# A nanobody against a DUF4158 domain-containing protein

Our target is a DUF4158 domain-containing protein from a Poribacteria bacterium, or possibly one domain of it: MPKPTASTTYFFTQAEHEILKSICAYMVGVPCDTALDIPVITIDTFVKQLPKTLRTQLRFALFLFQWAPVIFIGKLRHFTQLDPPDAVRYIDTWAKSRLGVRRKLFRGLRDIAFLGYYSAR

Our starting binder is this nanobody: QVQLVESGGALVQPGGSLRLSCAASGFTSNIVIMRWYRQAPGKEREWVAGINYIIGSTSYEDSVKGRFTISRDDARNTVYLQMNSLKPEDTAVYYCAAFVVDYGGFFGLYRYWGQGTQVTVSS

Here is the predicted structure of the unmutated complex.
Amino acid sequence: MPKPTASTTYFFTQAEHEILKSICAYMVGVPCDTALDIPVITIDTFVKQLPKTLRTQLRFALFLFQWAPVIFIGKLRHFTQLDPPDAVRYIDTWAKSRLGVRRKLFRGLRDIAFLGYYSAR
Amino acid sequence: QVQLVESGGALVQPGGSLRLSCAASGFTSNIVIMRWYRQAPGKEREWVAGINYIIGSTSYEDSVKGRFTISRDDARNTVYLQMNSLKPEDTAVYYCAAFVVDYGGFFGLYRYWGQGTQVTVSS
């Protein structure tokens, strides 16, 4: 019998993979390049196996994080379009937010990035 | 909460073999990664080997690759580190670490440590 082929079905879209890659780069302190491709695929693989509520929460957090720089630092650019000083400032607004929900969503994004990067070693 | 107990550390001769065990208890169904670390006297703790429970992969630090094997026994919630061809530079306290997903409310990743087990490789 032939071996089953590995599934290439991803939970996140290609656009969401790019957001995750950028998040990994900032959280770990490494260049945002192809060295992060495996960590991002690892994140996708983990998230597919999480409960639906956590998968939805992480997707919502990605969406909000990508689209909200105009709200929190006044820039008409998505997170992945920010230059590094603006991106660091933007990340800081999430980490130090007075809104508990916003801090917890940010922690989730940070922790999934760490999980992907360090588990892929 | 998760608790980890390492065992199997001993004094062995160079070239010898040893198997470490890390028994997990508590909310063990939430463990997603198990890793072994070691800390030699006067040195920083360093990663040795890891096993990812979700994708089933294993990984090793370069200096132990081919000599050490990480494995698991799901029925006993136990992770093993088989150490072969031991060298004096493998002398360290070996620590087990578990990475646990919090499934309540918000996603979170927590790391728990065991107490460590001493491995000494000396003639």

The site is mostly helical. It offers hydrophobic target residues such as F46, L54, L58, I112 and L115, alongside the charged K104, R107 and D111. The nanobody's CDR3 loop covers much of this surface, while CDR2 meets the helix around target T45, and CDR1 and the framework meet the stretch from Y118 to R121. Numbering runs sequentially along each chain and follows no antibody scheme.

Every structure and binding outcome here is a computer prediction, and none has been measured at the bench. Each variant is made from the best design so far, which we call the working design, and is compared with it.

## CDR3 and the hydrophobic patch

Let's begin with F107T. Binder F107 lies against target L50, L54, L58, G108, D111 and I112, and its backbone forms a hydrogen bond with target Q57.

Predicted binding is greatly reduced, and we keep the starting design. The variant cannot be placed reliably on the target, so we have no new contacts to read. Threonine is probably too small and polar for this patch.

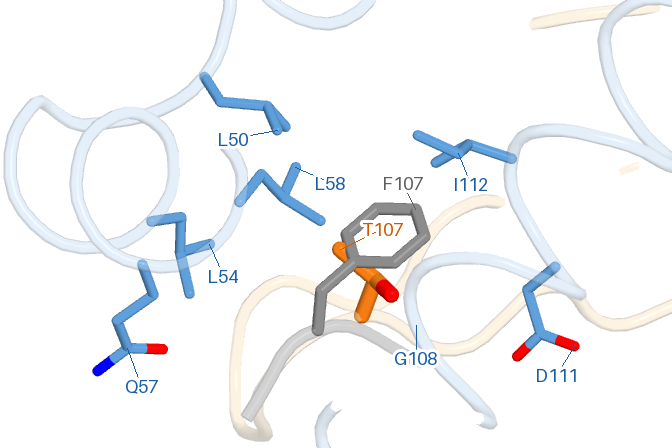
F107T near target L50, L54, L58 and I112, with the old side chain in gray, the new one in orange and target residues in blue. Each close-up shows one of several predicted models, with close polar atoms joined by dashes; some don't hold up in repeat predictions, and the text doesn't count them.

## Around target L115 to R121, and across to P51

Now take R35W+Y103I. Binder R35, in CDR1, donates a hydrogen bond to the backbone of target Y118 and sits near the like charge of target R121. Binder Y103, in CDR3, rests on target P51 and L54.

Together they sharply reduce predicted binding, and both are dropped. No dependable pose emerges. The lost hydrogen bond, the bulk of tryptophan or the missing tyrosine ring could each matter, and we cannot separate them.

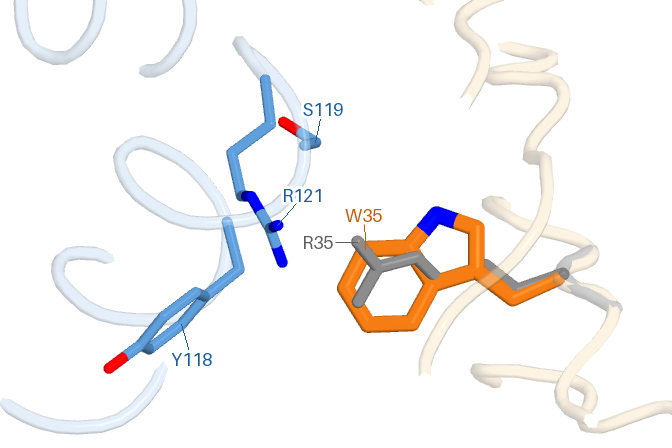
R35W beside target Y118, S119 and R121, with the variant laid onto the earlier design's pose.

V32L adds a carbon to a CDR1 side chain that only grazes target L115. Here predicted binding is reduced, so valine stays. The complex is too uncertain to explain why, though leucine's different shape might disturb the loop.

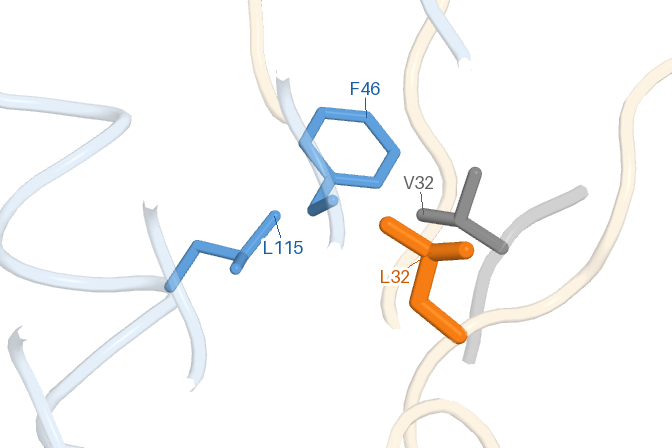
V32L with target F46 and L115.

S59G removes a CDR2 side chain that lightly brushes target R121. This leaves predicted binding essentially unchanged, and the working design keeps serine. Glycine makes the same faint contact, which suggests that the side chain contributes little at this stage.

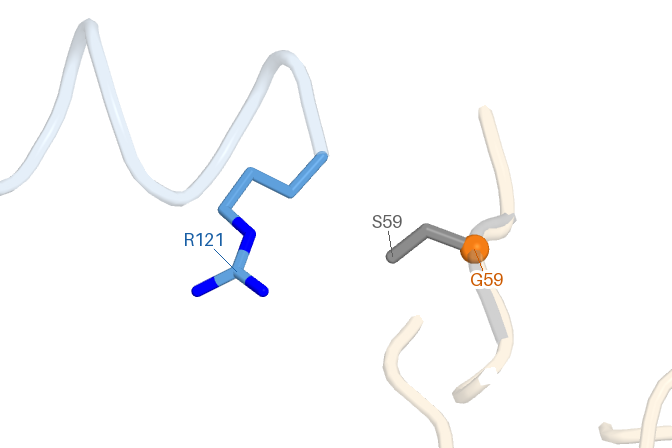
S59G beside target R121, with the old binder laid onto the new pose.

## CDR3 along the helix carrying target D111

With F107Y we add a hydroxyl to the binder ring that sits among target L50, L54, L58 and I112. Predicted binding is reduced by a wide margin, and phenylalanine remains.

There is no trustworthy pose to inspect. But burying a hydroxyl is costly when it gives up water and finds no new partner, and both tyrosine and threonine carry one. We can infer that this position favors a nonpolar side chain.

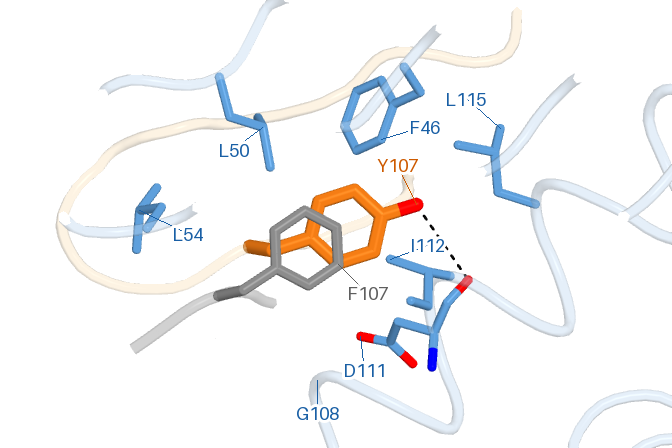
F107Y among target F46, L50, L54, I112 and L115.

Two residues along comes L109H. Binder L109 leans on target D111 and L115, and its backbone is hydrogen-bonded to that same D111.

The change reduces predicted binding and is set aside. The binder's position becomes uncertain. Histidine could offer the same backbone bond, so the likelier cost is swapping a hydrophobic side chain for a polar ring next to target L115.

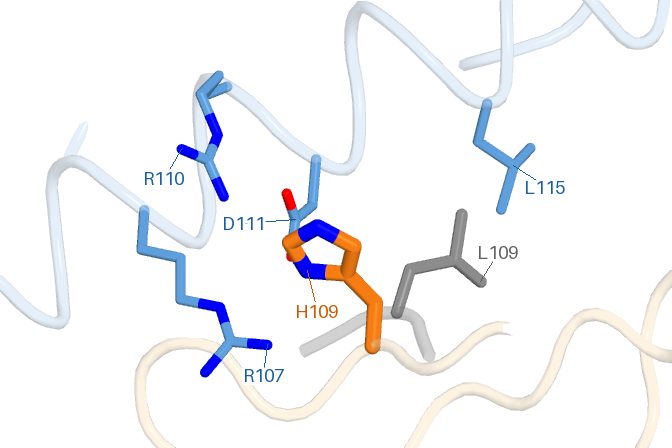
L109H near target R107, R110, D111 and L115, with the variant laid onto the earlier design's pose.

Between those two positions is binder G108, which scarcely reaches target D111. What happens with G108R?

Predicted binding is improved, and this variant becomes the working design. The new arginine forms a salt bridge with target D111 and lies against target R107. Those gains seem to outweigh the nearby positive charges of target R107 and R110.

The interface also shifts elsewhere. Binder I33 and F99 gain contact with target Y118, and binder I54 with target T42. Meanwhile binder G105 loses its backbone hydrogen bond to target Q57, and binder F106 and F107 part from target V101 and L50, respectively. So the salt bridge may be only part of the explanation.

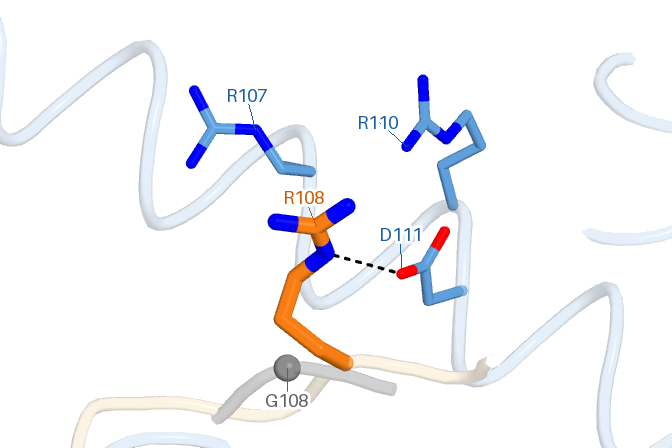
G108R with target R107, R110 and D111.

## CDR3 near target Y118 and K104

R111E reverses the charge of a binder residue that makes only glancing contact with target Y118. We find predicted binding greatly reduced, and arginine stays. The glutamate has no lasting contact with the target, so direct contacts do not explain a loss this large. Longer-range electrostatics or the shape of CDR3 may be involved.

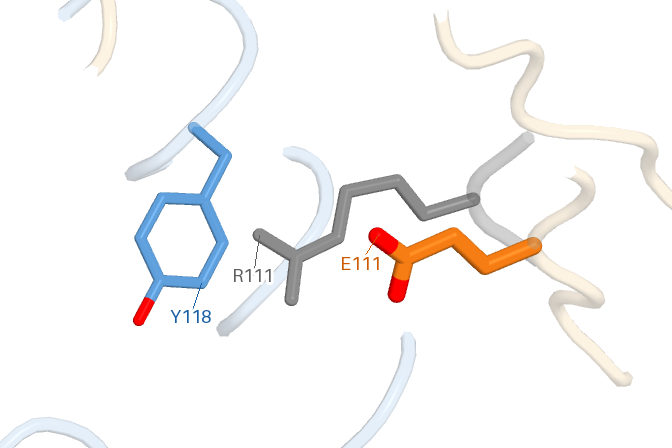
R111E near target Y118.

Consider I31L+F106R. Binder I31, in CDR1, has no consistent target partner, while binder F106 nestles against target L54, Q57, L58, K104, L105 and G108.

For this pair predicted binding is reduced, and neither change is kept. Binder L31 still lacks a partner. Binder R106 retains only the contact with target K104, and brings its charge close to that lysine and to target R107. Lost hydrophobic packing and repulsion make a plausible explanation, although I31L may contribute.

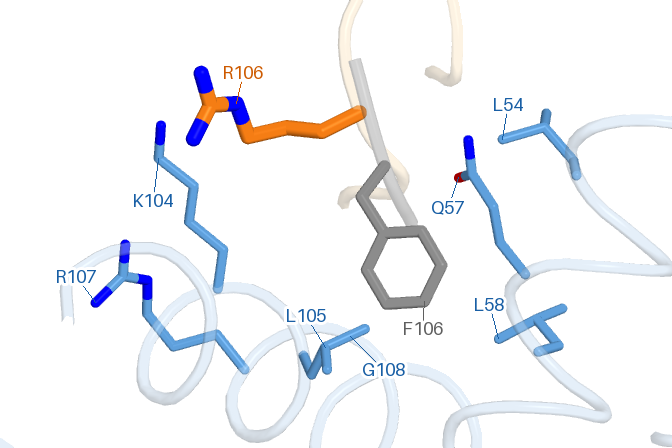
F106R among target L54, L58, K104, L105 and R107.

R111F puts an aromatic ring in place of the binder arginine that skims target Y118. It reduces predicted binding, so the working design stands. The phenylalanine finds no stable hold on the target, and binder I33 loses touch with target Y118. Since neither an acidic nor an aromatic residue substitutes for it, arginine may support the interface indirectly.

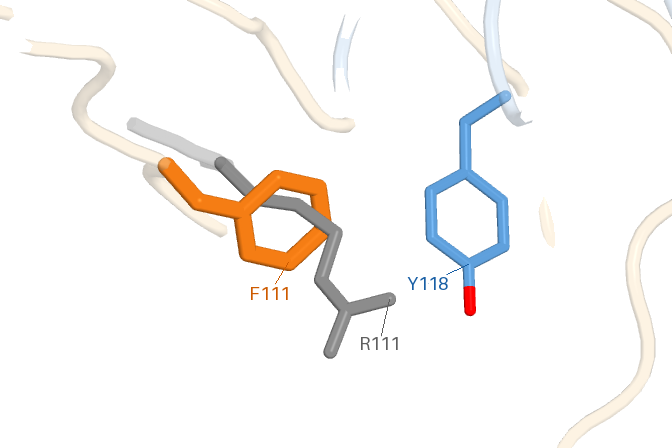
R111F near target Y118.

## The middle of CDR3 and its flank

Our next variant is G104S+F107I. Binder G104 makes no regular contact with the target. In the current working design, binder F107 touches target F46, D111, I112 and L115.

The pair improves predicted binding, and we carry both changes forward alongside G108R. Binder S104 gains no regular contact, while I107 settles against target L58 and I112. Unlike threonine and tyrosine, isoleucine has a wholly nonpolar side chain, so the patch appears to need hydrophobicity without requiring a ring. Serine might also stiffen the loop, and we cannot credit either change alone.

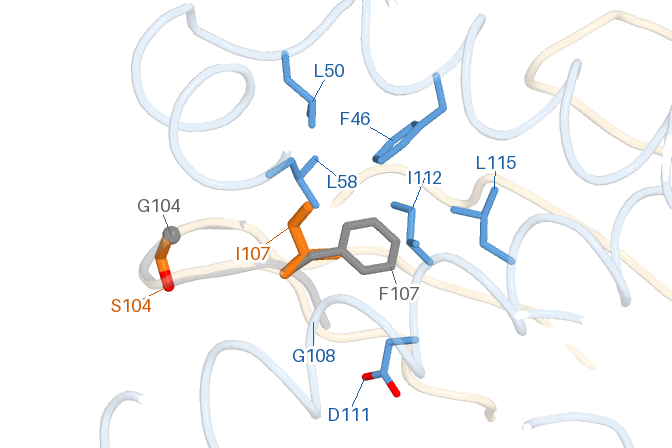
G104S+F107I with target F46, L58, D111, I112 and L115.

On this new background we revisit R111E, with binder R111 now lacking any persistent target contact. Predicted binding is reduced, and we retain arginine. Glutamate does not engage the target either, but binder R35 stops resting against target Y118. That again suggests an indirect effect, whose mechanism the contacts leave open.

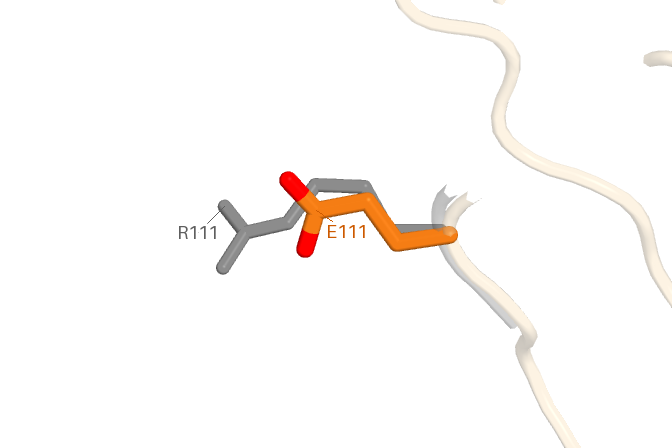
R111E, with no target residue close enough to be drawn.

Then we have V32I+I107E. Binder V32 just reaches target L115, and binder I107 sits against target L58 and I112.

The result is greatly reduced predicted binding, and both changes are discarded. No reliable bound arrangement appears. Burying a charge in the hydrophobic patch should be costly, in keeping with the other polar residues tried there. Still, V32I could share the blame, since enlarging that position earlier was also unfavorable.

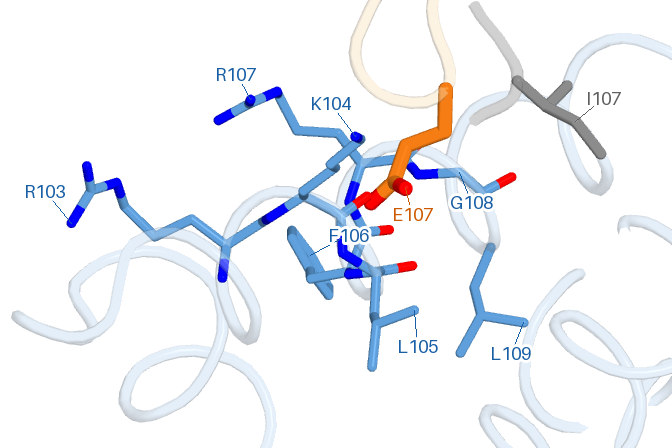
I107E beside target residues R103 to L109, with the variant laid onto the earlier design's pose.

## The surfaces around target F46 and Y118

Over in CDR2, I54Y replaces an isoleucine that fits against target T42, T45, F46 and L115. With tyrosine, predicted binding is reduced, so isoleucine stays.

The ring still touches target T42, F46 and L115, and adds a hydrogen bond to target S119, but it loses T45. Apparently the new bond does not make up for a poorer fit.

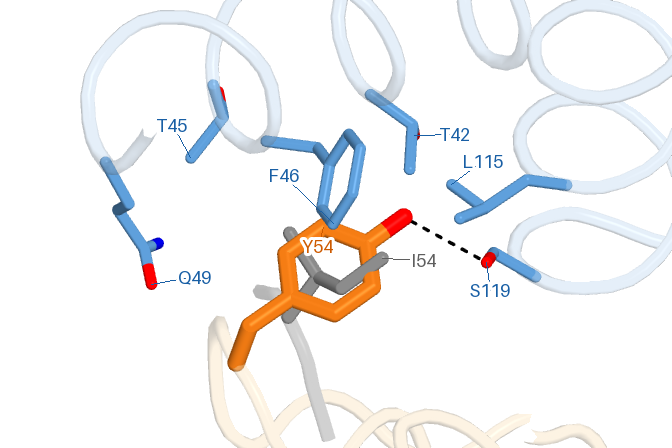
I54Y among target T42, T45, F46, L115 and S119.

At the start of CDR3, F99Y adds a hydroxyl to a binder ring that rests on target Y118. We see improved predicted binding, and the change joins the working design. Binder Y99 keeps the same partner and shows no new hydrogen bond to the target, so the contacts do not account for the gain.

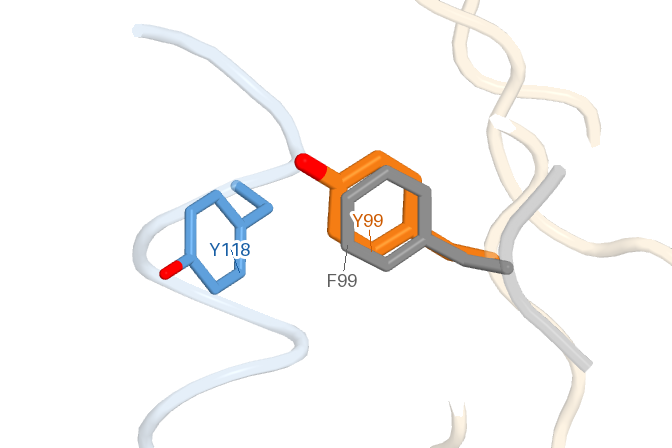
F99Y beside target Y118.

## The interface as a whole

The best design overall carries F99Y+G104S+F107I+G108R. Its predicted binding is greatly improved over the start, and its interface is modelled with confidence.

Here is its sequence: QVQLVESGGALVQPGGSLRLSCAASGFTSNIVIMRWYRQAPGKEREWVAGINYIIGSTSYEDSVKGRFTISRDDARNTVYLQMNSLKPEDTAVYYCAAYVVDYSGFIRLYRYWGQGTQVTVSS

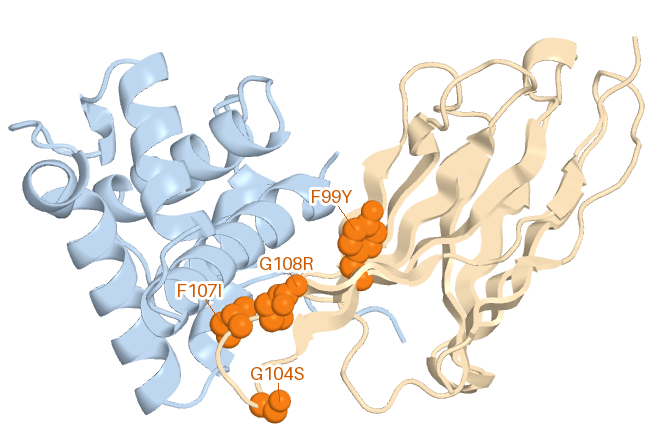
The whole final complex, with the target in pale blue, the binder in pale orange and the side chains that differ from the start as orange spheres.

So what does this target want from a binder? The predictions favor a hydrophobic CDR3 core, with binder F106 and I107 against the patch around target L54 and L58, and binder L109 against target F114 and L115. Within that stretch they favor arginine at binder position 108, where it can pair with target D111.

Around the core, they prefer isoleucine to tyrosine at binder position 54, against target F46, and tyrosine to phenylalanine at 99, against target Y118. Binder R35 and Y103 look worth keeping, although they were only changed together. So do binder V32 and R111, despite having little direct contact.

Above all, the predictions argue against polar or charged side chains at binder position 107. They also disfavor histidine at 109, replacing the arginine at 111 with glutamate or phenylalanine and, less certainly, a positive charge at 106, beside target K104 and R107.